The target was an 80-residue metal-binding protein from Pseudomonadota, possibly one domain of a larger chain. Its binding site comprised a helical face near the N-terminus and the neighbouring C-terminal segment.

Target sequence: MSDSIHGHQVMELMLAHGQSLTKEALKSLMHKEFGEQARFHTCSAKEMDADELIAFLEKKGKFIHSEDGIETAADRICSH

The binder was a 121-residue nanobody, numbered sequentially rather than by an antibody scheme, and began as: QVQLVESGGGLVQAGGSLRLSCAASGFTISTYVARWYRQAPGKEREWVAAISSDGSLIYYADSVKGRFTISRDNAKNTVYLQMNSLKPEDTAVYYCNVLEVDDDLSVDGYWGQGTQVTVSA

In silico complex, binder last:
């Protein structure tokens, strides 16, 4: 059991949700699924809250913008 | 060789059930998010259901919630979609999709070729 949630689990949440999300909606889902007090990490960053992880993913280029919000770039790479 | 193959489609009367399978070969599906999509003629492809790699996150489109169940059996390298209470509106080609997120947060995956589901009135 881990006290910290890896960023790949947040990516899986976005992929499993299947629709564009606002950042607020993504934050709400992260709190619902992982808890409001959850901490997040990646290989290069530790002890982030939900807002910090969302910002980290955006800085790493993991989001693409659409009319209704954000989506992971993977949805676009594999959609044909 | 890497393959992702759907099966279990067919013709069924309204109110009936079908179970779709999505079998992976040449790779291990246990680290992949699995998703089902469908596309009816003349319509955009629509998301139906998804399940995370460990099965802890499961989501459905509103149009199928309560009627469809996504599941996975990682030992059999297979994902399923149980479709109950089928309606003519469920008629479509159903596609399986799997995506893996690695430690660097890169994503890669595969699509199957689709299986036809036809629900007659």
């Amino acid at each position: 059991m881990s006290d910290s949630i890896h960023g790949h689990q947040v990516m899986e949440l976005m992929l499993a949700h299947g629709q564009s999300l606002t950042k607020e909606a993504l934050k709400s889902l992260m709190h619902k699924e992982f808890g409001e007090q959850a901490r997040f990490h990646t290989c290069s960053a530790k002890e982030m809250d939900a807002d910090e992880l969302i910002a980290f993913l955006e800085k790493k280029g993991k989001f693409i913008h659409s009319e209704d919000g954000i989506e992971t770039a993977a949805d676009r790479i594999c959609s044909h | 060789q890497v393959q992702l193959v759907e099966s279990g489609g067919g013709l069924v009367q309204a109110g009936g059930s079908l179970r779709l399978s999505c079998a992976a070969s040449g790779f291990t599906i246990s680290t992949y998010v699995a998703r089902w999509y469908r596309q009816a003629p003349g319509k955009e492809r629509e998301w139906v259901a998804a399940i995370s790699s460990d099965g802890s996150l499961i989501y459905y489109a509103d149009s199928v919630k309560g009627r469809f169940t996504i599941s996975r059996d990682n030992a059999k390298n297979t994902v399923y979609l149980q479709m109950n209470s089928l309606k003519p509106e469920d008629t479509a080609v159903y596609y399986c999709n799997v995506l893996e997120v690695d430690d660097d947060l890169s994503v890669d995956g595969y699509w199957g070729q689709g299986t036809q589901v036809t629900v007659s009135a």

All structures and outcomes described here were predicted computationally, and none was measured.

The first design, p.Val33His + p.Asp103Lys + p.Leu105Trp, scored far below the start. Val33 in CDR1 had rested on target Glu12, Leu15 and Ala16, while in CDR3 Leu105 met target His8, Met11 and Lys62 and Asp103 grazed target Cys43. Larger side chains may have crowded the helix, but no reliable complex emerged, and no single replacement could be blamed.

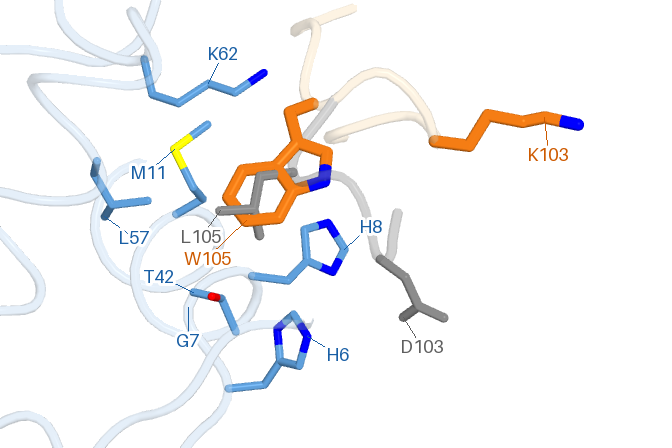
Replacements p.Leu105Trp + p.Asp103Lys near target His8, Met11 and Lys62, with old side chains gray, new ones orange and target residues blue. These views use one predicted model apiece and draw its polar contacts as dashes; only those that persist from model to model count as bonds in the text.

In CDR2, p.Ser53Glu was far inferior to the start by the score. Ser53 had hydrogen-bonded to target Glu12 through backbone and side chain. Glutamate left the binding mode uncertain, perhaps because this interface could not absorb the exchange of those bonds for like-charge repulsion.

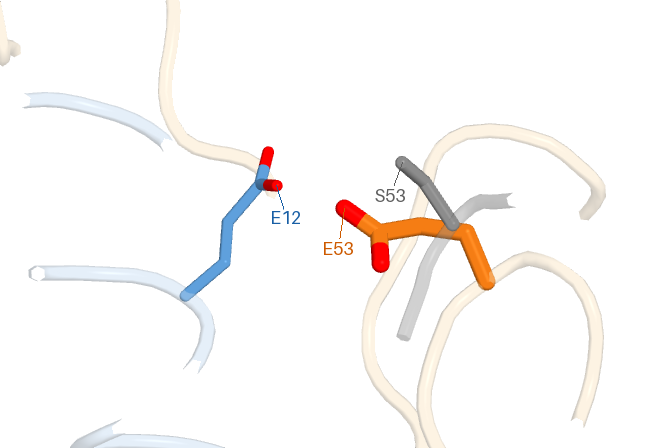
Replacement p.Ser53Glu beside target Glu12.

At the base of CDR3, p.Asn97Ile underperformed the start in silico. Neither residue touched the target consistently, so the effect was presumably indirect. Among several shifts elsewhere, binder Leu105 lost its backbone hydrogen bond to target Lys62.

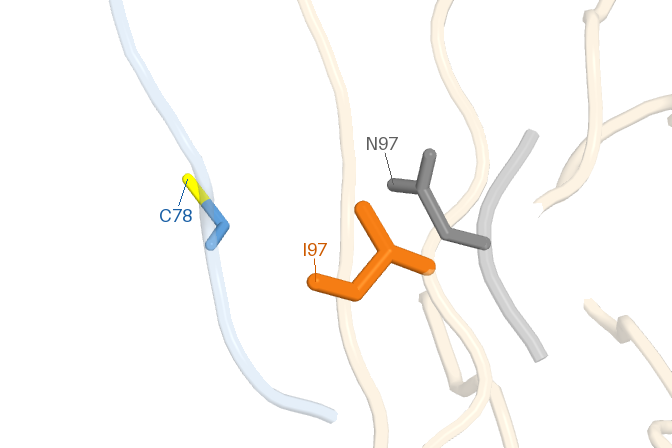
Replacement p.Asn97Ile with target Cys78.

The combination p.Tyr59Leu + p.Asp103Trp + p.Leu105Lys was expected to hurt severely. Tyr59 in CDR2 had covered target Leu13, Ala16 and His17 and hydrogen-bonded to target Glu33. The variant could not be placed reliably; putting a charge where binder Leu105 had met target Met11 was one possible cause.

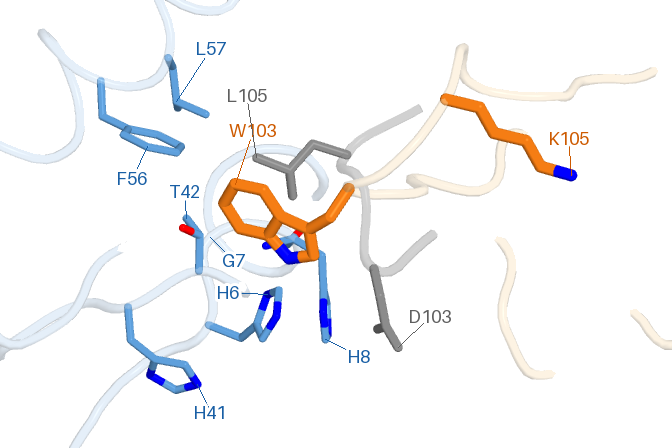
Replacements p.Asp103Trp + p.Leu105Lys, overlaid on the earlier pose, near target His6, His8 and Leu57.

With p.Leu99Ser in CDR3, the design scored below the start. Leucine had bridged target Leu15 and Cys78, whereas serine gave no dependable complex. A small polar group probably could not fill this hydrophobic space.

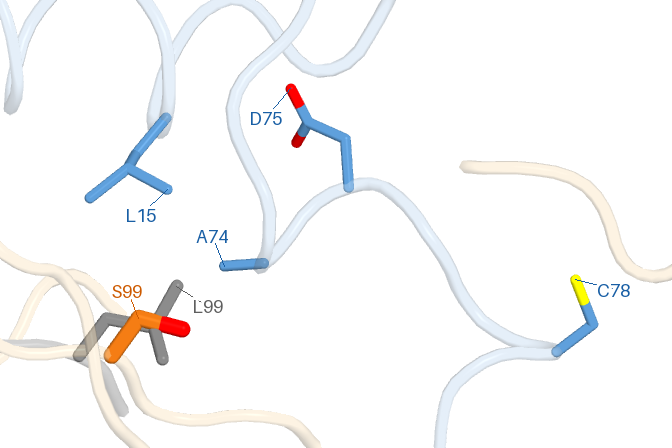
Replacement p.Leu99Ser near target Leu15 and Cys78.

With p.Tyr59Ser, the design scored above the start and became the best design so far. Serine gave up the ring's contacts with target Leu13 and Glu33 but hydrogen-bonded to the backbone of target Ala16 and His17, suggesting that a short hydroxyl side chain suited the end of the helix. Binder Val107 also gained backbone bonds to target Asp75.

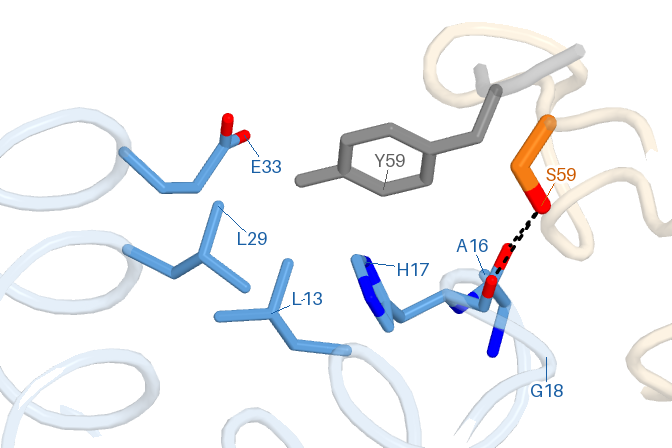
Replacement p.Tyr59Ser near target Ala16, His17 and Glu33.

On this Ser59 background, p.Ala50Trp + p.Ser106Tyr + p.Val107His underperformed greatly in silico. Ala50 in CDR2 had sat against target Ala16. In CDR3, Ser106 was peripheral, while Val107 paired its backbone with target Asp75 and Arg76. No trustworthy arrangement was found, possibly because the added bulk prevented close approach.

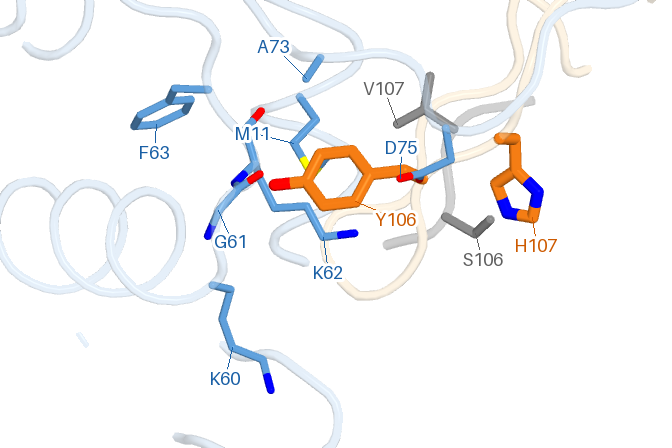
Replacements p.Val107His + p.Ser106Tyr, overlaid on the earlier pose, near target Met11, Lys62 and Asp75.

The CDR3 replacement p.Gly109Pro was inferior by the score to the best design so far. Glycine had paired, like a β-strand, with the backbone of target Arg76 and Cys78. Proline only brushed target Ala74 and Asp75, consistent with its missing amide hydrogen and restricted backbone.

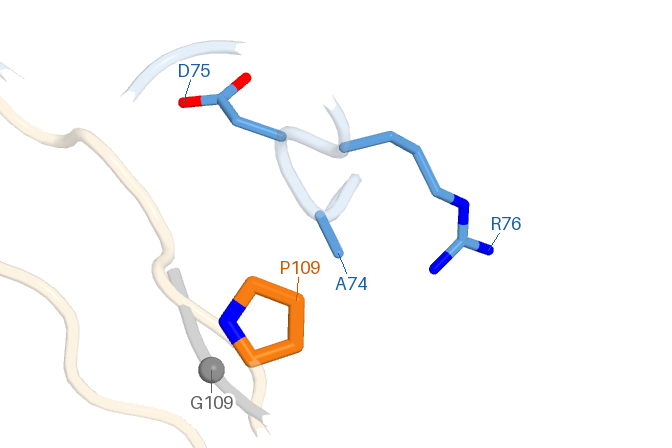
Replacement p.Gly109Pro near target Ala74, Asp75 and Arg76.

Together, p.Asp103Asn + p.Ser106Asn + p.Gly109Asp were expected to hurt. Binder Asn103 kept the hydrogen bond to target His8, and Asn106 stayed peripheral. Asp109 formed a salt bridge with target Arg76 but, like proline, lost the backbone pairing. That pairing may have mattered more than charge, although aspartate was not tested alone.

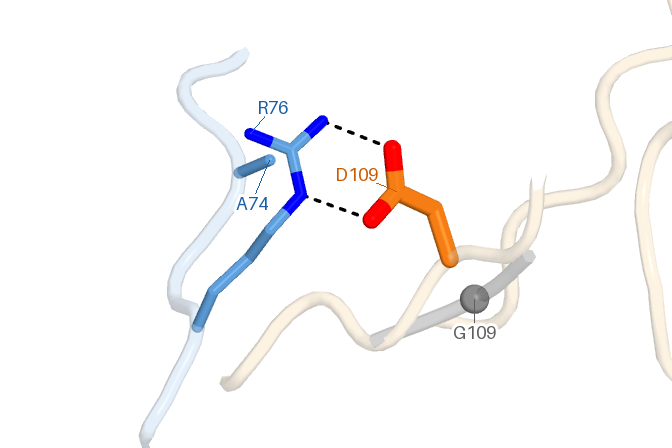
Replacement p.Gly109Asp near target Ala74 and Arg76.

Repeated in the presence of Ser59, p.Ser53Glu scored about level with the best design so far and was not retained. Glutamate traded the hydrogen bonds to target Glu12 for packing against it, despite their like charges, and binder Val101 also reached that residue. The cost of this replacement thus appeared to depend on the surrounding interface.

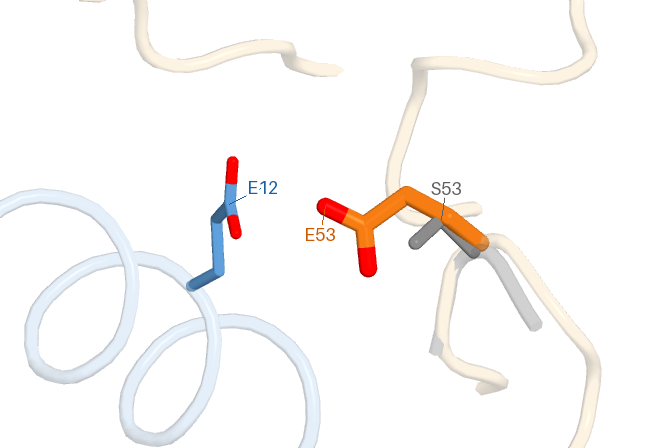
Replacement p.Ser53Glu with target Glu12.

The design carrying p.Leu105Pro scored far below the best design so far. Leucine had nestled among target Gly7, His8, Met11 and Lys62, with a backbone hydrogen bond to the lysine. Proline yielded no credible complex, plausibly because it both reduced packing and distorted the loop.

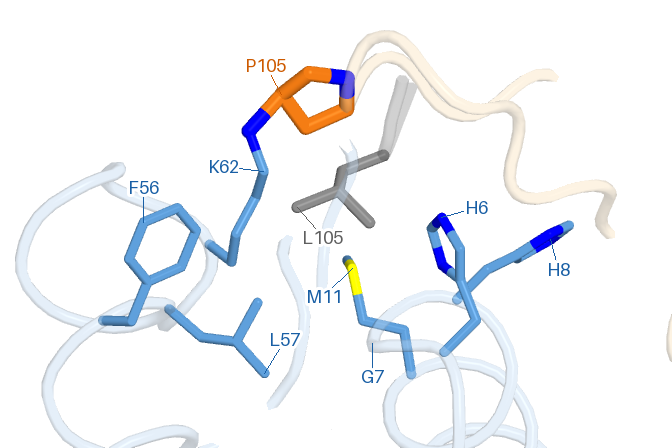
Replacement p.Leu105Pro near target His8, Met11 and Lys62.

At the same position, p.Leu105Phe underperformed in silico. The ring reached further, to target His6, Thr42, Leu57 and Lys60, and binder Asp104 gained salt bridges to target Lys60 and Lys62. However, binder Ser59, Leu99 and Asp103 lost interactions with target His17, Ile77 and His8, respectively. Accommodating the ring may have disturbed the wider fit.

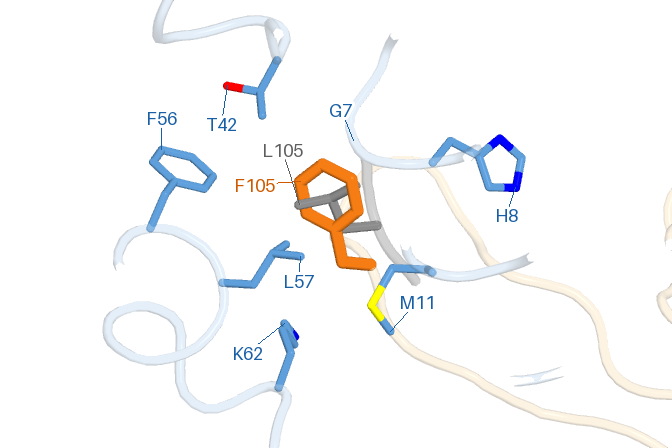
Replacement p.Leu105Phe near target Met11, Thr42, Leu57 and Lys62.

Nearby, p.Asp103Tyr outperformed the best design so far in silico and was carried forward with Ser59. A hydrogen bond to target His8 gave way to packing against target His6 and His8, whose imidazole rings plausibly suited an aromatic partner.

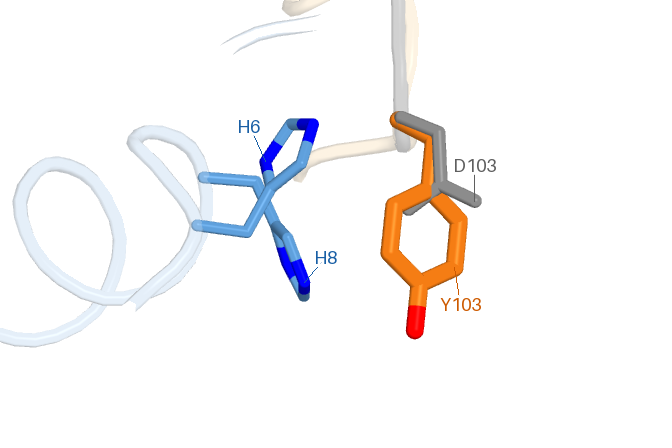
Replacement p.Asp103Tyr near target His6 and His8.

Against that design, p.Asp54Ser + p.Tyr103Asp + p.Val107Ile was inferior by the score. Position 54 in CDR2 made no lasting contact in either form. Binder Ile107 preserved the backbone pairing and added packing on target Met11, Leu15 and Ala73. Losing the tyrosine's histidine contacts was a plausible cause, but the effects could not be separated.

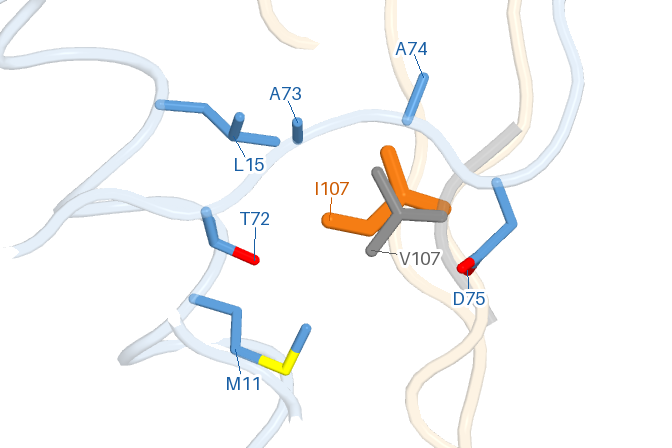
Replacement p.Val107Ile near target Met11, Leu15 and Ala73.

The set p.Ser59Tyr + p.Tyr103Asp + p.Ser106Trp was expected to hurt greatly. It reversed both retained replacements, removing the serine's bonds to the target helix and the ring packed on target His6 and His8. Binder Trp106 merely skimmed target Lys62, and framework Val2 lost its hold on target His80.

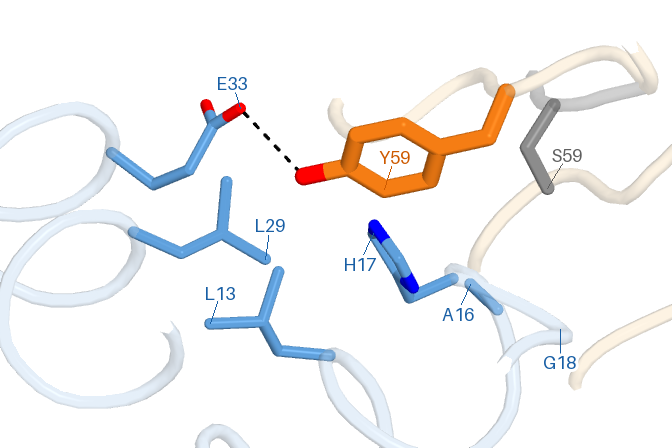
Replacement p.Ser59Tyr near target Ala16, His17 and Glu33.

The set p.Ser53Glu + p.Leu57Tyr + p.Tyr103Asp was superior by the score to the best design so far and was retained. In CDR2, Leu57 had touched only target Glu33, whereas Tyr57 spread across target Leu13, Ala16, His17, Leu29 and Glu33 and hydrogen-bonded to the histidine. Binder Glu53 lay against target Glu12, and Asp103 regained its bond to target His8. Tyr57 reclaimed surface once covered by binder Tyr59, which could explain the gain, but it was never tested alone.

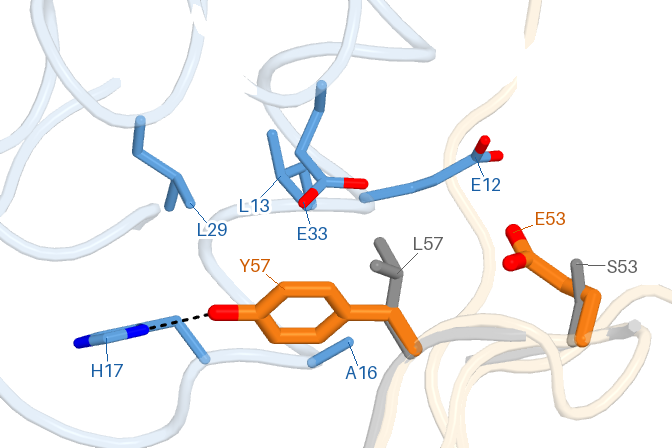
Replacements p.Leu57Tyr + p.Ser53Glu near target Glu12, Leu13, His17 and Glu33.

The best design overall therefore carried p.Ser53Glu + p.Leu57Tyr + p.Tyr59Ser. It scored far above the start, with a confidently predicted interface, and had the sequence: QVQLVESGGGLVQAGGSLRLSCAASGFTISTYVARWYRQAPGKEREWVAAISEDGSYISYADSVKGRFTISRDNAKNTVYLQMNSLKPEDTAVYYCNVLEVDDDLSVDGYWGQGTQVTVSA

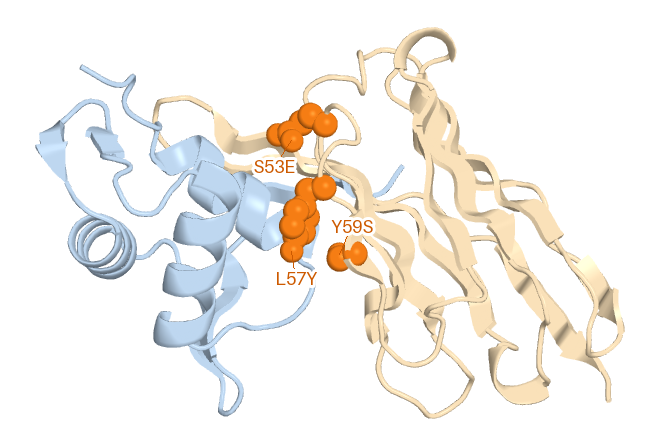
The final complex, with the target pale blue, the binder pale orange and side chains that differ from the start as orange spheres.

Taken together, the predictions favoured a binder that engaged both the target's helix and its C-terminal strand. On the helix, they favoured a small hydrogen-bonding serine at binder position 59 and, less certainly, tyrosine at 57, alongside the compact Val33 and Ala50 and framework Trp47. Leucine was preferred to every alternative tried at 99 and 105, facing target Leu15 and Met11, respectively. Position 103 accepted aspartate, although tyrosine did better in isolation and remained untested with Tyr57. Along the strand, the backbones of binder Val107, Gly109, Trp111 and Gln113 paired with the target between Asp75 and His80, with glycine preferred at 109. The predictions disfavoured proline at 105 or 109, serine at 99 and the combinations that put bulky residues at 33 or 50, and they tolerated glutamate at 53 only in designs that had Ser59.